Target, a YlxR family protein from Mycoplasmatota: MKKYTRKCIVDQKIYPVEDLIRFTYSSDKLIIDKFFDKKIGGRGAYIFADYDKIQYAIKKRLFNRAFKTKIPANTYQNLANEVEIIWKKPKSESQM

Starting binder, a nanobody: EVQLVESGGGLVQAGGSLRLSCAASGFTSGPHSTGWYRQAPGKQRVVVASILNRVNINYANSVKGRFTISRDNAKNTVYLQMNSLKPEDTAVYYCARRSLLDPGALDSWGQGTQVTVSS

Modelled complex:
Amino acid sequence: MKKYTRKCIVDQKIYPVEDLIRFTYSSDKLIIDKFFDKKIGGRGAYIFADYDKIQYAIKKRLFNRAFKTKIPANTYQNLANEVEIIWKKPKSESQM
Amino acid sequence: EVQLVESGGGLVQAGGSLRLSCAASGFTSGPHSTGWYRQAPGKQRVVVASILNRVNINYANSVKGRFTISRDNAKNTVYLQMNSLKPEDTAVYYCARRSLLDPGALDSWGQGTQVTVSS
């Protein structure tokens, strides 16, 4: 079992990657890397898997610095919407 | 694919303590939530505690202050420390895991471990 670590762009602390969400920027889209594997290349920005930290990064436009470009406001809104879906998704106890 | 194995159950007197372990093997991708559930005889399985990480932890009200969930990423293991045990805590305890970011992933369940609390 190989352990990789990355820095969270919100709090600047180092975490194991299994505790982090990786974001990429391509084609004016901020993309959540839902399967962290080696096939998704390019620059990644990492945030500790915590709703409040992700919302802070969106509010403060932290991805602009992370990706060295001014990212459009609607791109941030689209990411915010996706984050709400992921975090507000009902707990899946349906297998009971 | 992840396989989960619960251990640490047993017979204990009221007021006693037990620590349950949920060891995972196999592939695990990205952030995942692990929960402890329990099923008393003739009752439905209910959530007891869940952990995504150190700051995203939830407990059922009936166990707050008595149970503590924790994770050891190096061992790929989640623990449930159960203190001040009561006869109503008697149940089969299961752990289950779900990837946070993969909406198509199925929950993985262990086979369960019996906890019996005698008065």

Numbering runs sequentially along each chain, and residues are the binder's unless marked as the target's. The binder's CDR3 loop covers a largely hydrophobic patch around target Ile21, Ile32, Ile86 and Trp87. CDR1 and CDR2 meet target Leu20, Phe48, Ala49 and Asp50, while framework Arg71 forms a salt bridge with target Asp19.

All structures and binding effects here are computed, not measured, and may be mistaken. Each candidate is built on and compared with the reference, the best design so far.

Problem: Gly30 in CDR1 grazes target Glu18, while Leu100 and Leu101 in CDR3 cover the hydrophobic patch. What would you expect from Gly30→Gln, Leu100→His and Leu101→Tyr?

Solution: Expect weaker binding. No reliable pose emerges, though the more polar rings may suit this patch poorly.

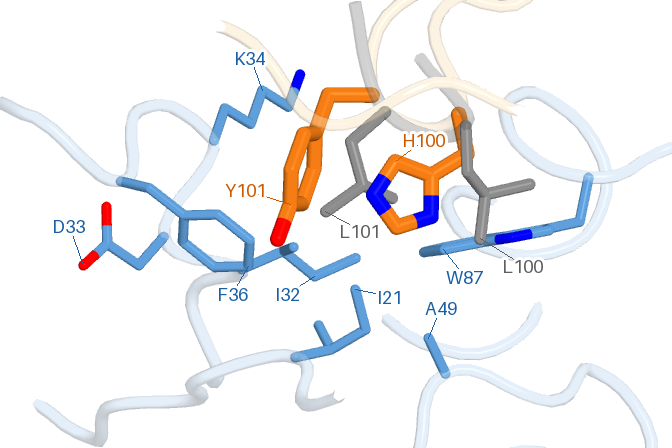
Leu101→Tyr and Leu100→His near target Ile21 and Trp87, with old side chains gray, new ones orange and target residues blue. In every panel, a dashed line is a polar contact in that particular model; the text goes by what most predictions agree on, which may be fewer bonds.

Problem: Arg54 in CDR2 brushes target Tyr15, and Leu100 rests on target Ile86 and Trp87. What is the binding outcome of Arg54→Glu with Leu100→Ile?

Solution: A predicted improvement, and this becomes the reference. Glu54 makes no lasting contact, Ile100 keeps only target Trp87, and Arg98 in CDR3 gains target Pro90. The contacts do not reveal which substitution helps.

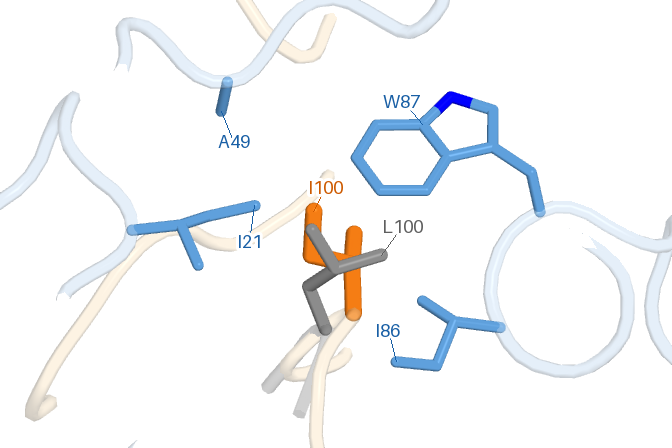
Leu100→Ile near target Ile86 and Trp87.

Problem: Gly30 skims target Glu18 and Phe36, Leu52 in CDR2 skims target Ala49 and Trp87, and Arg98 lies against target Pro90. Should Gly30→Trp, Leu52→Phe and Arg98→Trp enhance or reduce affinity?

Solution: They are expected to reduce it greatly. The pose is uncertain, but three bulky rings may crowd the interface.

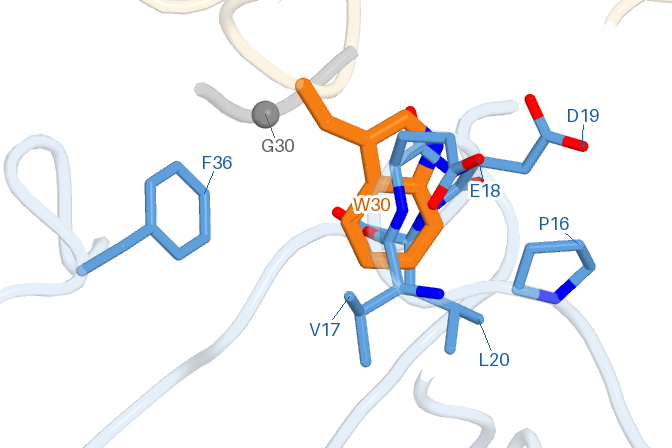
Gly30→Trp, overlaid on the reference pose, near target Glu18 and Phe36.

Problem: Gly30 hardly reaches the target, while Pro31 sits on target Leu20 and Ala49. Is my colleague right to expect poorer binding from Gly30→His with Pro31→Ala?

Solution: Yes, predicted binding is far poorer, with no dependable pose. Proline may supply both packing and CDR1's shape.

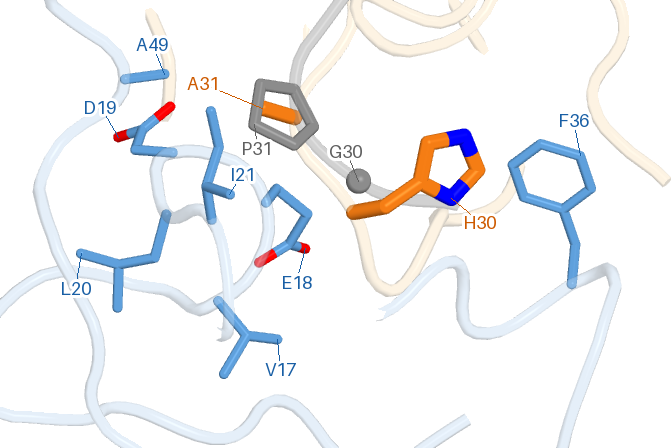
Pro31→Ala and Gly30→His near target Glu18, Leu20 and Ala49.

Problem: Leu101 touches target Ile21, Lys34 and Ile86, while Leu106 and Asp107, further along CDR3, have no stable partners. What would you expect from Leu101→Phe, Leu106→Pro and Asp107→Asn?

Solution: Expect stronger binding, and all three carry forward. Phe101 adds target Ile32, and Ile100 gains target Ile21. The ring may fill the patch better, or the other substitutions may settle the loop.

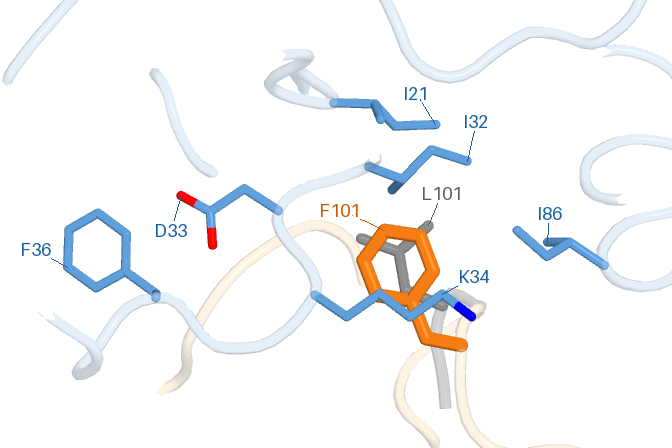
Leu101→Phe near target Ile21, Ile32 and Ile86.

Problem: Phe101 contacts target Ile21, Ile32, Lys34 and Ile86, and Ala105 in CDR3 grazes target Ser92. What is the outcome of Phe101→Met with Ala105→Gln?

Solution: A large predicted reduction in binding. Gln105 reaches target Met96, but Met101 loses target Ile86, the binder shifts, and Ser33 and Arg98 lose their bonds to target Glu93. Flexible methionine may anchor the loop less well.

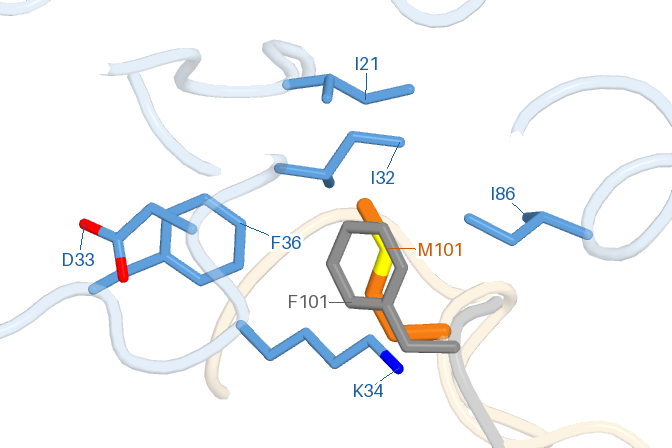
Phe101→Met near target Ile21, Ile32 and Ile86.

Problem: Arg98 touches target Pro90 and forms a salt bridge with target Glu93, while Pro106 has no regular partner. Should Arg98→Met with Pro106→Ile enhance or reduce affinity?

Solution: The pair is expected to reduce it sharply. Neither new residue holds the target, and the pose moves, trading some packing contacts for others. Losing the charge pair is a plausible cause.

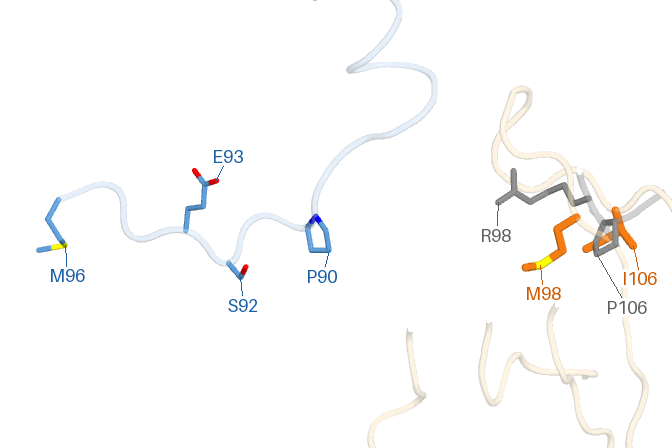
Arg98→Met and Pro106→Ile near target Pro90 and Glu93.

Problem: Asn56 in CDR2 hydrogen-bonds to the target's Asp50 and Ala49 backbone, Arg98 pairs with target Glu93, and Pro106 is unengaged. Does Asn56→Ile with Arg98→Lys and Pro106→Trp weaken predicted binding, as my colleague thinks?

Solution: Yes, greatly. The pose shifts, Ile56 cannot make those side-chain hydrogen bonds, and Lys98 and Trp106 find no stable partner. Positive charge alone may not replace arginine.

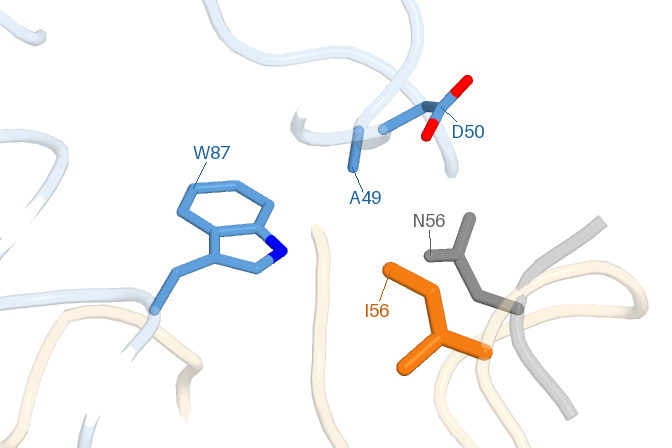
Asn56→Ile near target Ala49 and Asp50.

Problem: Phe27 in CDR1 has no consistent target contact, while Ile100 leans on target Ile21 and Trp87. What would you expect from Phe27→Ile with Ile100→Ser?

Solution: Expect much weaker binding. Ser100 only skims the patch, the binder moves, and the bonds to target Glu93 disappear. Serine is probably too small and polar here.

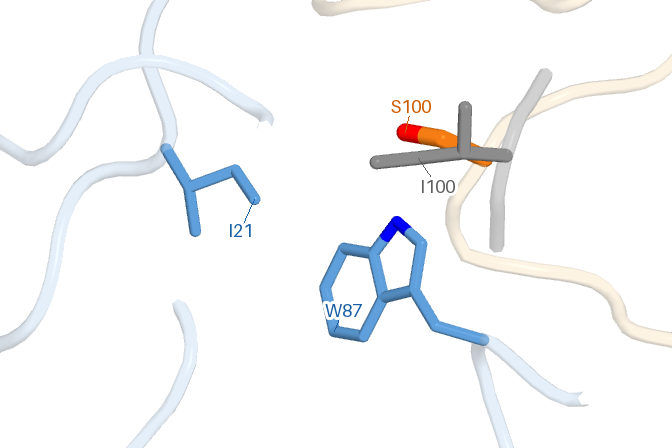
Ile100→Ser near target Ile21 and Trp87.

Problem: Gly30 brushes target Glu18, while Ser33 in CDR1 and Arg98 both bond to target Glu93. What is the outcome of Gly30→Ala, Ser33→Arg and Arg98→Gly?

Solution: A large drop in predicted binding. Ala30 meets target Phe36 in an altered pose, but Arg33 and Gly98 hold nothing steadily. Arginine apparently cannot do the same job from position 33.

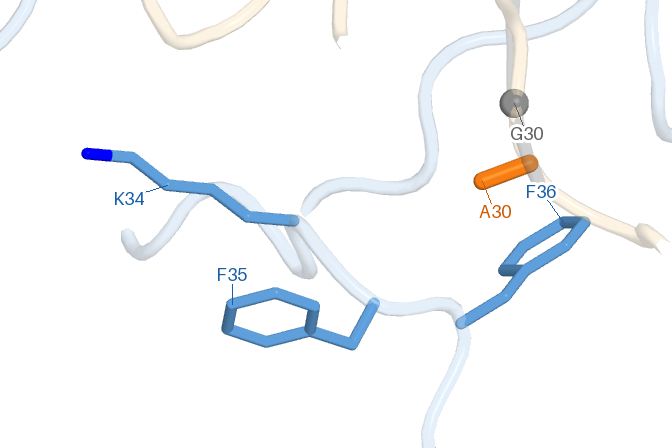
Gly30→Ala near target Phe35 and Phe36.

Problem: Ala105 lightly touches target Ser92, and Pro106 lacks a firm contact. Should Ala105→Glu with Pro106→Lys enhance or reduce affinity?

Solution: They are expected to do neither, so the reference stays. Glu105 only grazes target Pro90 and Lys91, and Lys106 remains unengaged. Framework Tyr37 gains a hydrogen bond to target Ser92, with no evident net benefit.

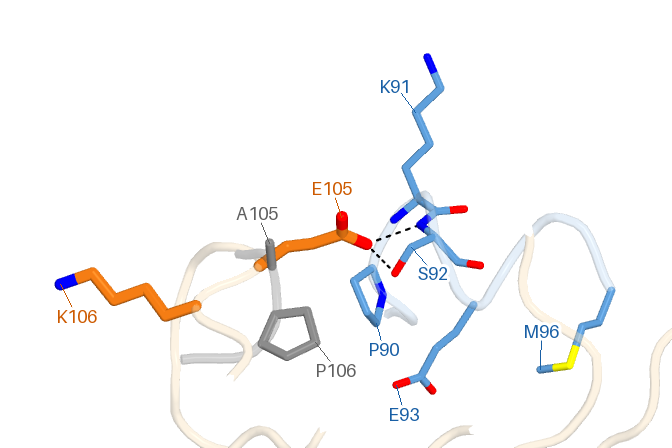
Ala105→Glu and Pro106→Lys near target Pro90, Lys91 and Ser92.

Problem: Phe27 has no stable partner, Val55 in CDR2 rests on target Phe48 and Asp50, and Arg98 holds target Pro90 and Glu93. My colleague expects poorer binding from Phe27→Gly, Val55→Thr and Arg98→Gly. Do you agree?

Solution: Yes, the prediction is far poorer. Thr55 hydrogen-bonds to target Asp50, but Asn56 loses that bond, the pose changes, and neither glycine engages. The missing salt bridge and looser loops may both contribute.

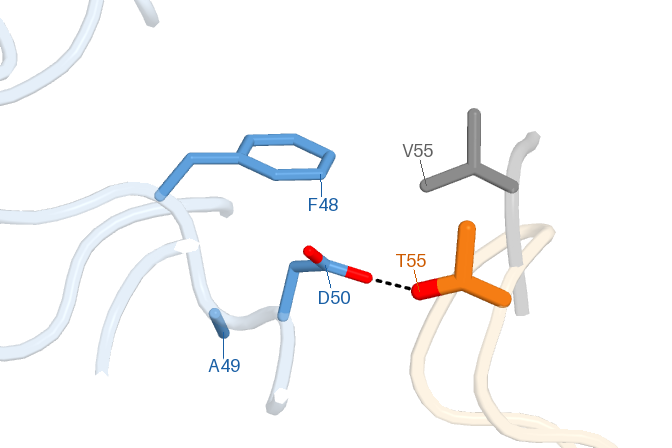
Val55→Thr near target Phe48 and Asp50.

Problem: Ile100 and Phe101 occupy the hydrophobic patch, and Ala105 skims target Ser92. What would you expect from Ile100→Leu, Phe101→Leu and Ala105→Glu?

Solution: Expect stronger binding, and this becomes the reference. Leu100 meets target Ile86 and Trp87, and Leu101 adds target Phe35. Glu105 hydrogen-bonds to the target's Ser92 side chain and Lys91 and Ser92 backbone, though Ser33 releases target Glu93. Since Glu105 brought no gain alongside Lys106, its value may depend on its neighbors.

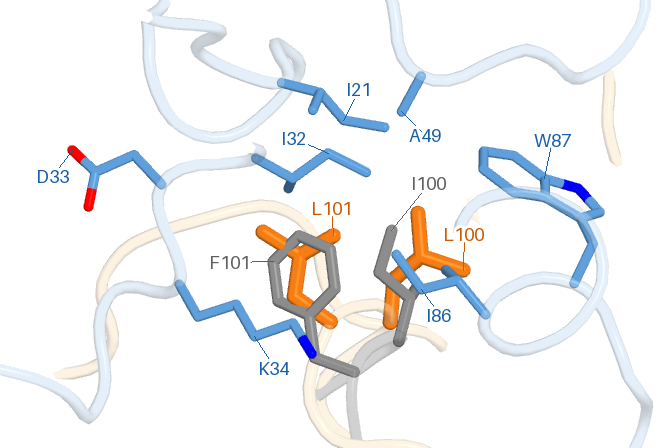
Phe101→Leu and Ile100→Leu near target Ile21, Ile86 and Trp87.

Problem: Ser29 in CDR1 lies against target Phe35, and Gly30 grazes target Glu18 and Phe35. What is the outcome of Ser29→Asp with Gly30→Arg?

Solution: A predicted reduction in binding. Arg30 settles on target Phe35, but Asp29 keeps only glancing contacts and may be repelled by target Glu18.

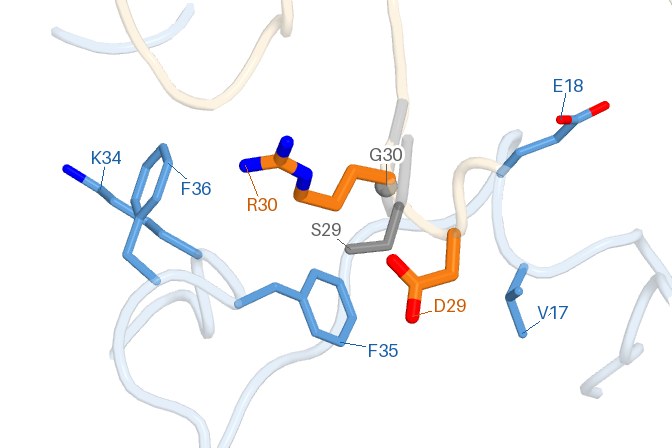
Gly30→Arg and Ser29→Asp near target Glu18 and Phe35.

Problem: Gly30 just reaches target Glu18 and Phe35, and Tyr59 in CDR2 brushes target Met96. Should Gly30→Tyr with Tyr59→Trp enhance or reduce affinity?

Solution: They are expected to reduce it. Both rings make only marginal contact, and Pro31 gains target Glu18. The contacts do not explain the loss, though CDR1 may need glycine's flexibility.

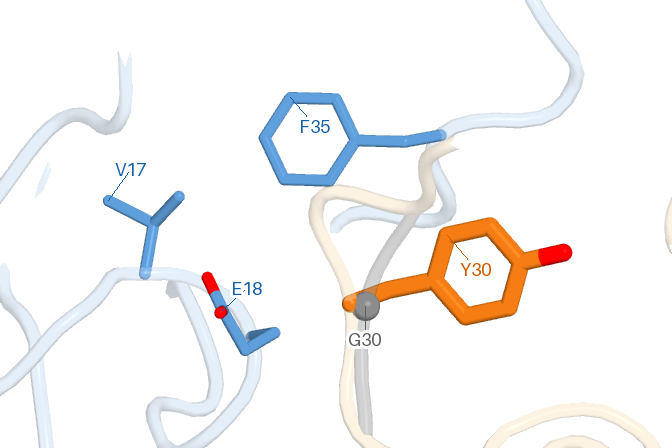
Gly30→Tyr near target Val17, Glu18 and Phe35.

Problem: Ser29 touches target Phe35, Pro31 touches target Leu20 and Ala49, and Pro103 in CDR3 touches target Ile85 and Ile86. Is my colleague right that Ser29→Tyr, Pro31→Ile and Pro103→Leu should weaken binding?

Solution: Yes, modelled binding is much weaker. Leu103 keeps the same partners, but Tyr29 moves to target Asp37, and Ile31 trades target Ala49 for target Glu18 and Asp19. CDR2 loses contacts with target Ala49 and Asp50, suggesting that changes in CDR1 disturb its neighbor.

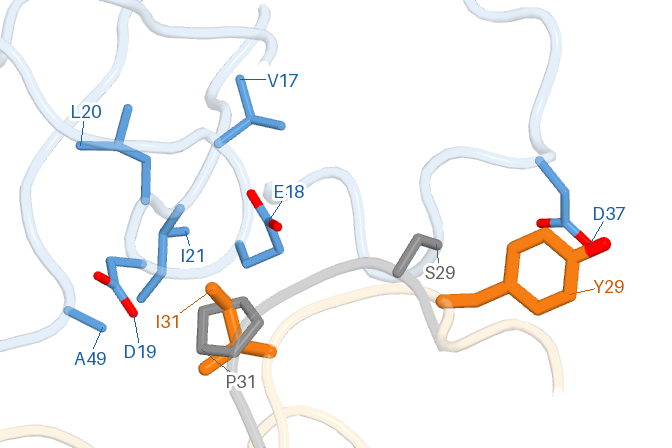
Pro31→Ile and Ser29→Tyr near target Glu18, Leu20 and Asp37.

Problem: Ser29 meets target Phe35, Pro31 meets target Leu20 and Ala49, and Leu100 spans target Ile86 and Trp87. What would you expect from Ser29→Gly, Pro31→Ile and Leu100→Ile?

Solution: Expect weaker binding. Ile31 adds target Ile21, but Gly29 disengages, Ile100 and Pro103 lose target Ile86, and Val55 loses target Asp50. The lost packing probably outweighs the gain.

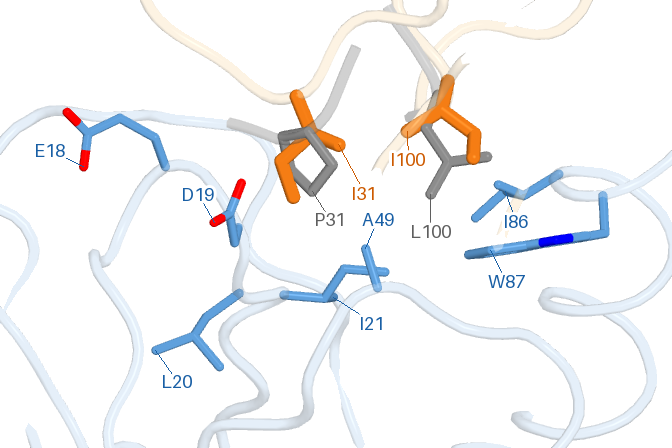
Pro31→Ile and Leu100→Ile near target Leu20, Ile21 and Trp87.

The best design overall is the candidate that restores both leucines and adds Glu105. It differs from the start by Arg54→Glu, Ala105→Glu, Leu106→Pro and Asp107→Asn, and is predicted to bind far better, with a confidently modelled interface.

Final binder: EVQLVESGGGLVQAGGSLRLSCAASGFTSGPHSTGWYRQAPGKQRVVVASILNEVNINYANSVKGRFTISRDNAKNTVYLQMNSLKPEDTAVYYCARRSLLDPGEPNSWGQGTQVTVSS

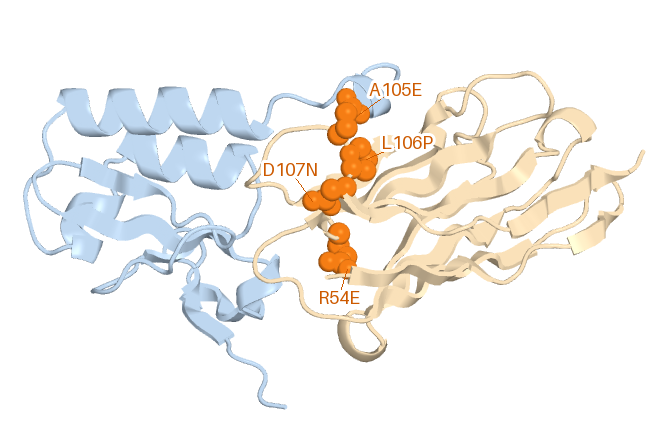
The final complex, with the target pale blue, the binder pale orange and side chains that differ from the start as orange spheres.

The predictions favor hydrophobic side chains at 100 and 101, leucines in the best combination, over target Ile21, Ile32, Ile86 and Trp87, with Pro103 alongside. They also favor Arg98 paired with target Glu93 and, in this loop context, Glu105 joining Tyr37 in hydrogen bonds to target Ser92. Elsewhere the favored design keeps Pro31 and Val55 for packing, Asn53 and Asn56 for hydrogen bonds to the target's Ala49 backbone, and Arg71 for its salt bridge.

Because every candidate combines substitutions, single-position lessons remain inferences. With that caution, the predictions argue against polar residues on the hydrophobic patch, replacing Arg98 or Asn56, and altering the compact Ser29, Gly30 and Pro31 stretch.